Nanobody variants against a molluscan homeodomain-only protein

The starting design is a 122-residue nanobody that sets all three CDR loops against a mostly helical surface of a homeodomain-only protein from Mollusca. The structures and the changes in binding described here are all computed, and none has been measured.

Target: MSVSNANIQAQLTPSTRLPKIKEDQERVLQSNFSSNRNPTDLDQTLIAAEAGLSEEDVKLWYQHRLACWRQQQGLPANSRSIMD

Starting nanobody: EVQLVESGGGLVQPGGSLTLSCAASGFTLSIYDMAWYRQAPGKKRELVAGISIFGSTRYADSVKGRFTISRDNAKNSVYLQMNSLRAEDTAVYYCAASSPGLATRESQFDYWGQGTLVTVSS

Backbone model:
Amino acid sequence: MSVSNANIQAQLTPSTRLPKIKEDQERVLQSNFSSNRNPTDLDQTLIAAEAGLSEEDVKLWYQHRLACWRQQQGLPANSRSIMD
Amino acid sequence: EVQLVESGGGLVQPGGSLTLSCAASGFTLSIYDMAWYRQAPGKKRELVAGISIFGSTRYADSVKGRFTISRDNAKNSVYLQMNSLRAEDTAVYYCAASSPGLATRESQFDYWGQGTLVTVSS
Repeated sequence: MSVSNANIQAQLTPSTRLPKIKEDQERVLQSNFSSNRNPTDLDQTLIAAEAGLSEEDVKLWYQHRLACWRQQQGLPANSRSIMD
Repeated sequence: EVQLVESGGGLVQPGGSLTLSCAASGFTLSIYDMAWYRQAPGKKRELVAGISIFGSTRYADSVKGRFTISRDNAKNSVYLQMNSLRAEDTAVYYCAASSPGLATRESQFDYWGQGTLVTVSS
């Protein structure tokens, strides 16, 4: 994978600091994640509009979701950098 | 070894309450979507309740308002609080886990417990 194109740093977030997300909003986010695990800033803006969430909440959601995906692959949940 | 172990089943009178527990071992429950399914004699397994890694919940229409799913990631466990139990709630209850993605089909759940029997009878 190209190291120059990572847009999201994987980061587990404590459950108390995760955005509160309704089922319909989570369905939008999960669908987008399944097709694009590396959303650009523009992608994140569009996803936020579709889900009815702030861009900051979308980024936080993606960081956590990616950390979960990494751990399921047998990798450390948190990446050392966006390139990791 | 990955395992899900249900407990808390038993005999209860109509209108009564039970709490089911599901303890995970061999994997970190906090990174999986979790669900409870049930199977009554002679029927197919059906979804009862689900909870995502982000805490969003869903329920079968037949249990809405009576059952509550919750998770405690520190204890690597998921729970089903069952209130106002009815005879038709009699079934073997199964805990199941899937990769995150709000799975809707039974076949999308990778890990299953052995089940715990709930009997609602006077």

Numbering is sequential along each chain and follows no antibody scheme. In CDR1, Ile31 rests on target Cys68, Gln71 and Gln72. In CDR2, Ile53 meets target Cys68, Phe54 sits among target Leu18, Glu26, Trp61, His64 and Arg65, and Ser52 and Ser56 both hydrogen-bond to that glutamate. In CDR3, Pro100 lies against target Arg65 and hydrogen-bonds to it through the backbone, while Leu102 covers target Glu26 and Arg27.

The L102P mutant is predicted to bind worse than the starting design. The leucine lies across target Glu26 and Arg27, and with proline there the nanobody has no reliable placement. Proline may both reduce that packing and constrain CDR3.

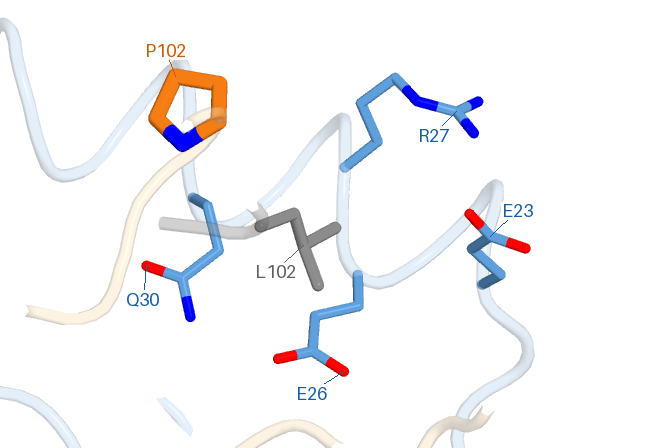
L102P laid onto the earlier pose, with the old side chain gray, the new one orange, and target Glu23, Glu26, Arg27 and Gln30 blue. Throughout, dashed lines are the polar contacts of just the one model drawn; a bond that most other predictions lack is treated as absent in the text.

For I53D, predicted binding falls below that of the starting design. Isoleucine gives target Cys68 a nonpolar partner, whereas the aspartate mutant finds no convincing fit. A likely cost is stripping water from a charged group at this spot.

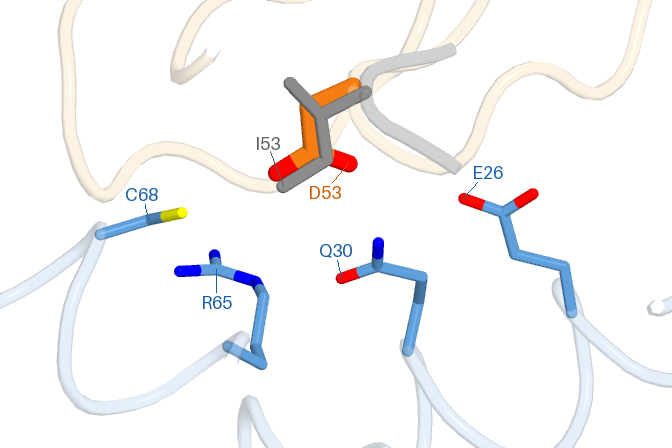
I53D on the earlier pose, with target Glu26, Gln30, Arg65 and Cys68.

With T57S, the nanobody's modelled grip stays about as it was. Either residue at this CDR2 position only grazes target Glu23, so the threonine's methyl group seems to add little. The change is not kept.

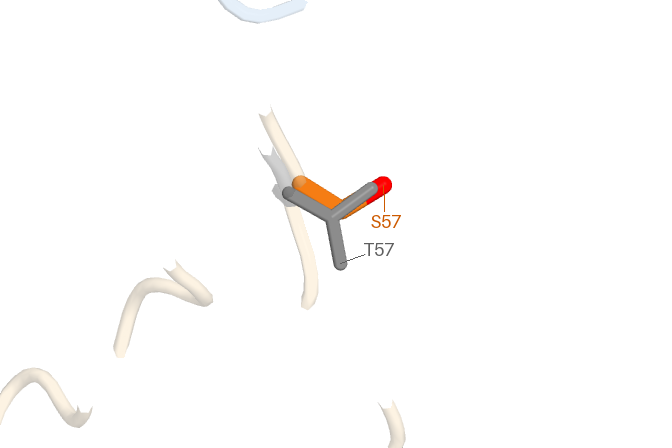
T57S, with no target residue near enough to draw.

The F54Y mutant is expected to bind about as well as the starting design. The ring keeps most of its neighbours, and the tyrosine hydrogen-bonds to target Trp61 and the backbone of Arg65. Those bonds may just repay the cost of burying a hydroxyl. Phenylalanine stays.

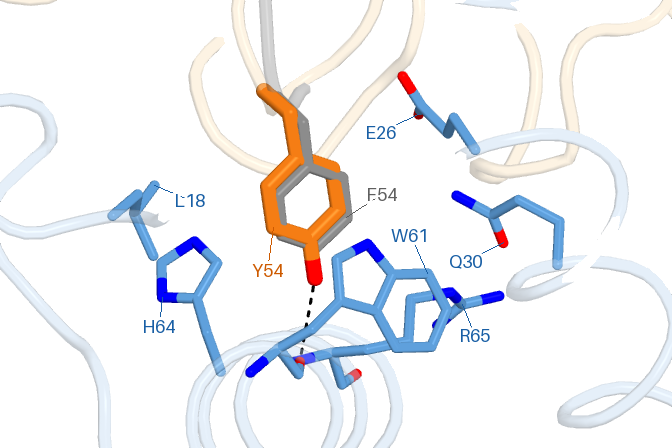
F54Y among target Leu18, Glu26, Gln30, Trp61, His64 and Arg65.

The prediction for G101D is that binding goes down. This CDR3 glycine only brushes target Gln30, yet the mutant cannot be placed with confidence. The loop may need glycine's flexibility, or may lack room for a charged side chain.

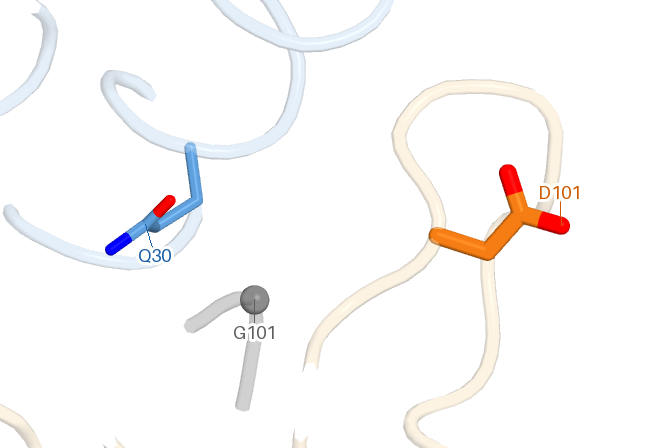
G101D on the earlier pose, beside target Gln30.

The Y32A mutant is predicted to bind worse. The CDR1 tyrosine hardly reaches target Gln72, so its contacts do not explain why the alanine mutant has no dependable pose. Perhaps the ring supports the nanobody's own loops.

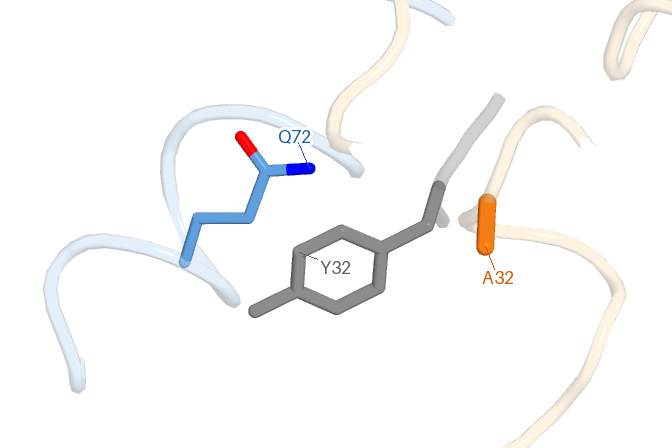
Y32A beside target Gln72.

In computed binding, S52Y comes out about level with the starting design. The serine's hydrogen bond to target Glu26 gives way to a glancing contact, and binder Ile53 comes off target Cys68. Nothing in the contacts shows what compensates, and the change is not kept.

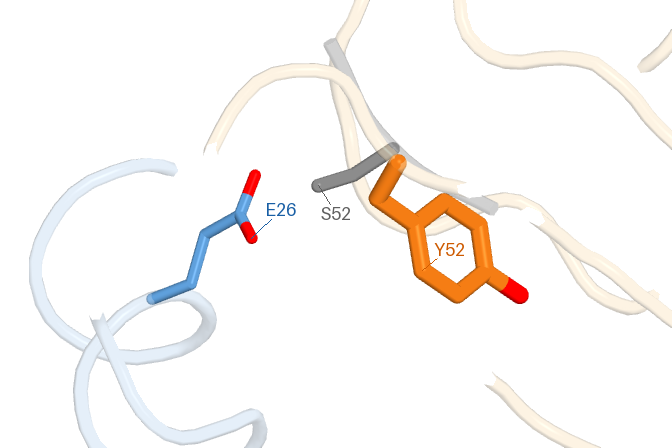
S52Y beside target Glu26.

With S52T, the modelled grip loosens. Threonine retains a hydroxyl that could bond to target Glu26, but no clear pose emerges. Since tyrosine is tolerated, neither size nor loss of that bond is a sufficient explanation. Branching next to the backbone may be what disturbs CDR2.

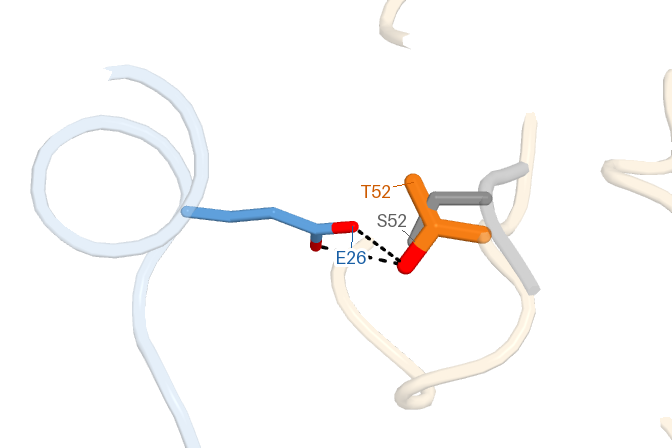
S52T beside target Glu26.

The T28R mutant is expected to bind about as well as the starting design, which remains the best design so far. Both side chains only skim target Gln71, suggesting that this edge of CDR1 has little use for a long, positive residue.

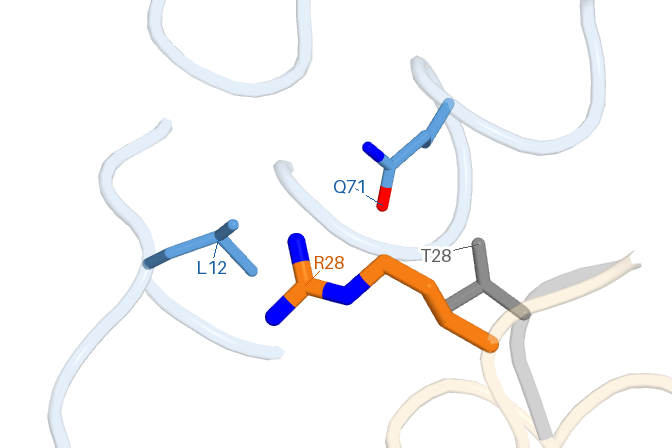
T28R with target Leu12 and Gln71.

The prediction for I53F is that binding rises sharply. Where isoleucine meets only target Cys68, phenylalanine also reaches Trp61, His64 and Arg65, and this broader packing plausibly supplies the gain. Next door, binder Phe54 leaves target Glu26 and Arg65 and picks up Pro19, while binder Leu102 adds target Gln30. This becomes the best design so far.

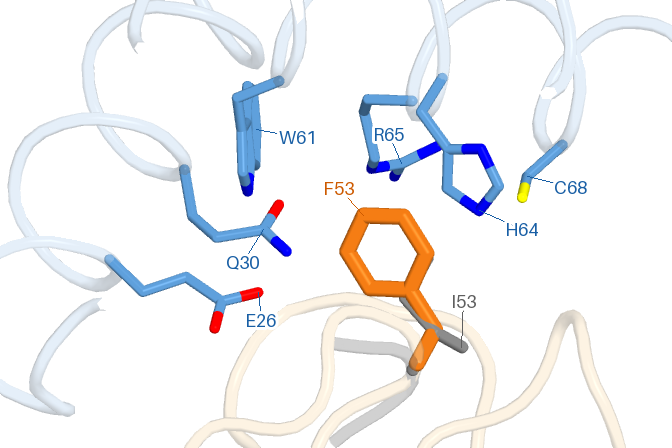
I53F among target Glu26, Gln30, Trp61, His64, Arg65 and Cys68.

The Y32S+S56D+P100A mutant is predicted to bind far worse than the Phe53 design, and has no trustworthy pose. Aspartate puts a negative charge where serine bonded to target Glu26, alanine removes the proline ring from target Arg65, and serine replaces the tyrosine near target Gln72. Charge repulsion is plausible, but this mutant cannot apportion the blame.

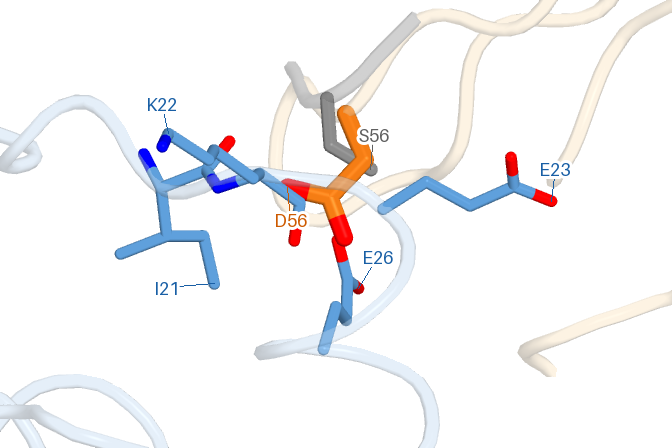
S56D on the earlier pose, with target Ile21, Lys22, Glu23 and Glu26.

For P100Q, predicted binding falls far below the best design so far. Proline provides packing and a backbone hydrogen bond at target Arg65, and glutamine yields no settled arrangement. In this background, the rigid ring may hold CDR3 in position for that bond.

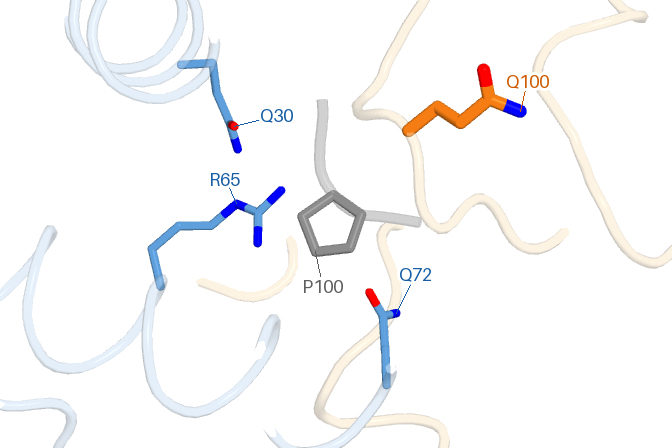
P100Q on the earlier pose, with target Gln30, Arg65 and Gln72.

With Y32D+F54Y+S56R, the modelled grip loosens greatly, and the placement becomes uncertain. Arginine could complement target Glu26 in charge but may be too long for the serine's place, and aspartate removes the ring near target Gln72. F54Y was neutral earlier, though the ring it alters now sits differently, against target Pro19 and Ile21. No single cause can be isolated.

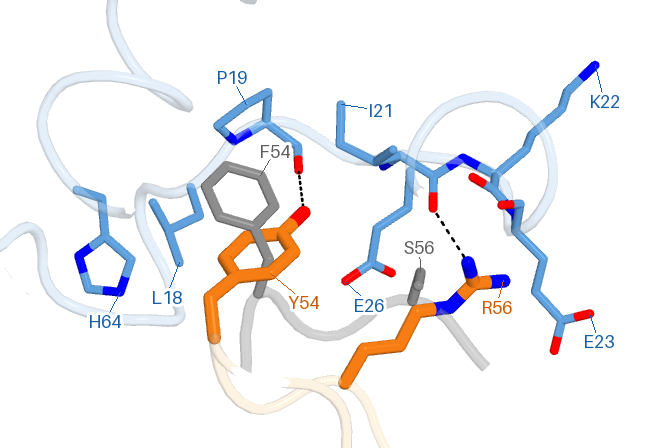
F54Y+S56R with target Leu18, Pro19, Ile21, Lys22, Glu23, Glu26 and His64.

The P100A mutant is expected to bind far less tightly than the best design so far. Without the proline against target Arg65, there is again no reliable pose. A small replacement fares badly just as a longer one does, which suggests that this design depends on proline's shape. This change alone could account for the drop with Y32S+S56D+P100A, though it does not clear the other two.

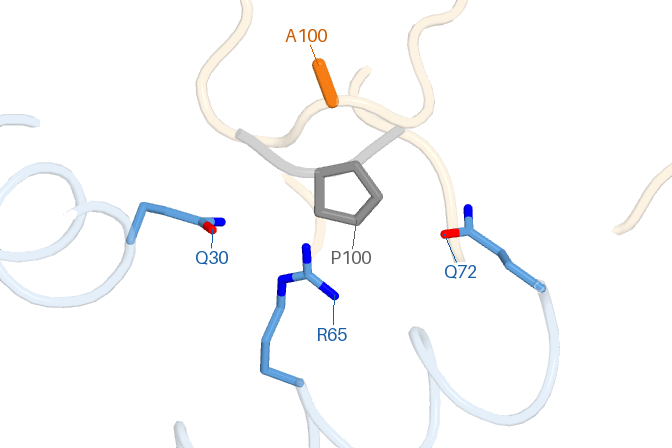
P100A on the earlier pose, with target Gln30, Arg65 and Gln72.

The prediction for S56T+T57V+P100Q is that binding goes up. Thr56 preserves the hydrogen bond to target Glu26, adds one to the backbone of target Ile21 and rests against target Glu23. Val57, like the threonine before it, only grazes that last residue. Gln100 gives up the proline's hold on target Arg65 and merely brushes Gln30, but the backbone of binder Ser99 now bonds to the arginine. Binder Ile31 and Tyr32 gain packing on target Gln72, while binder Leu102 lets go of target Glu26, Arg27 and Gln30.

Because P100Q alone is so damaging, one or both CDR2 changes apparently make this rearrangement worthwhile. The contacts point to Thr56, although no mutant isolates it. All three changes are carried forward.

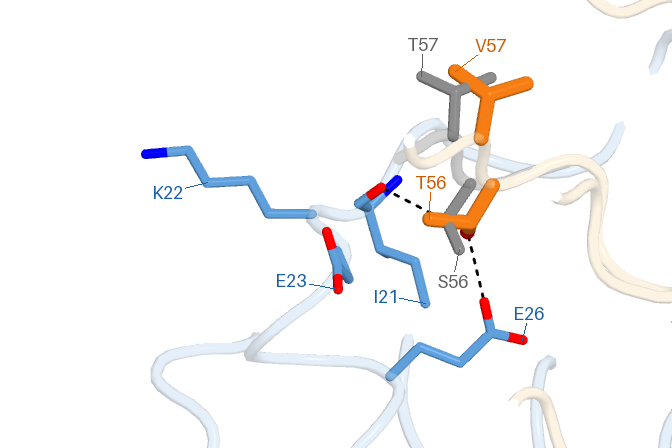
S56T+T57V with target Ile21, Lys22, Glu23 and Glu26.

The F53I mutant is predicted to bind better than that triple mutant, and is kept. Isoleucine retains target Arg65 and Cys68 but gives up Trp61 and His64. Meanwhile binder Phe54 moves off target Pro19 and Ile21 and regains Glu26 and Arg65. The preference at position 53 has thus reversed. Perhaps the two adjacent rings compete for one surface, and in the rearranged interface it pays to let Phe54 have it.

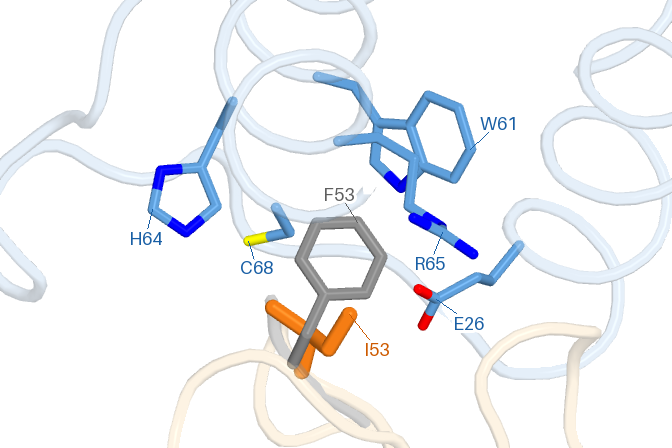
F53I among target Glu26, Trp61, His64, Arg65 and Cys68.

In computed binding, S98G is about level with the best design so far, and is not kept. The CDR3 serine scarcely touches target Gln72, and glycine makes no consistent contact, so there is probably little to lose. Binder Asp33 comes near the like charge of target Glu26, with no evident net penalty.

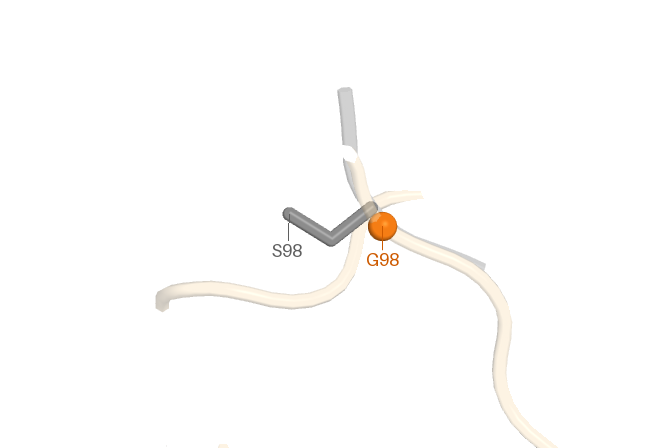
S98G, with no target residue near enough to draw.

The best design overall is the starting sequence with S56T+T57V+P100Q, position 53 having returned to isoleucine. It is predicted to bind far better than the start. Its interface is confidently modelled and also includes a salt bridge from binder Arg58 to target Glu23.

Final nanobody: EVQLVESGGGLVQPGGSLTLSCAASGFTLSIYDMAWYRQAPGKKRELVAGISIFGTVRYADSVKGRFTISRDNAKNSVYLQMNSLRAEDTAVYYCAASSQGLATRESQFDYWGQGTLVTVSS

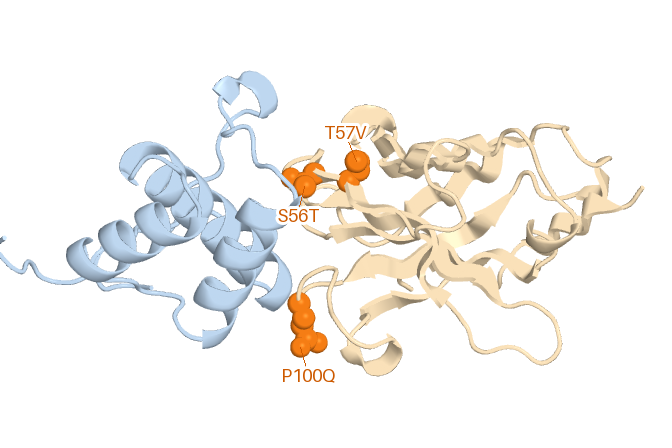
The whole final complex, with the target pale blue, the nanobody pale orange and side chains that differ from the start as orange spheres.

Against this target, the predictions favor an interface centred on CDR2. It has an aromatic ring at 54 against target Leu18, Trp61 and His64, and a hydrophobic residue at 53 over target Cys68, whose best size depends on the rest of the design. Threonine at 56 and arginine at 58 serve the target's acidic Glu26 and Glu23, helped by serine at 52. In CDR1, Ile31 and Tyr32 cover the helix around target Gln72, and CDR3 offers target Arg65 a backbone hydrogen bond from position 100 or 99.

The predictions disfavor aspartate at binder positions 53 and 101, threonine at 52, proline at 102 and loss of the ring at 32, while the single changes tried at 28, 57 and 98 make little difference. They also argue against replacing Pro100 by itself: glutamine there is favored only alongside Thr56 and Val57, so these loops are best judged together.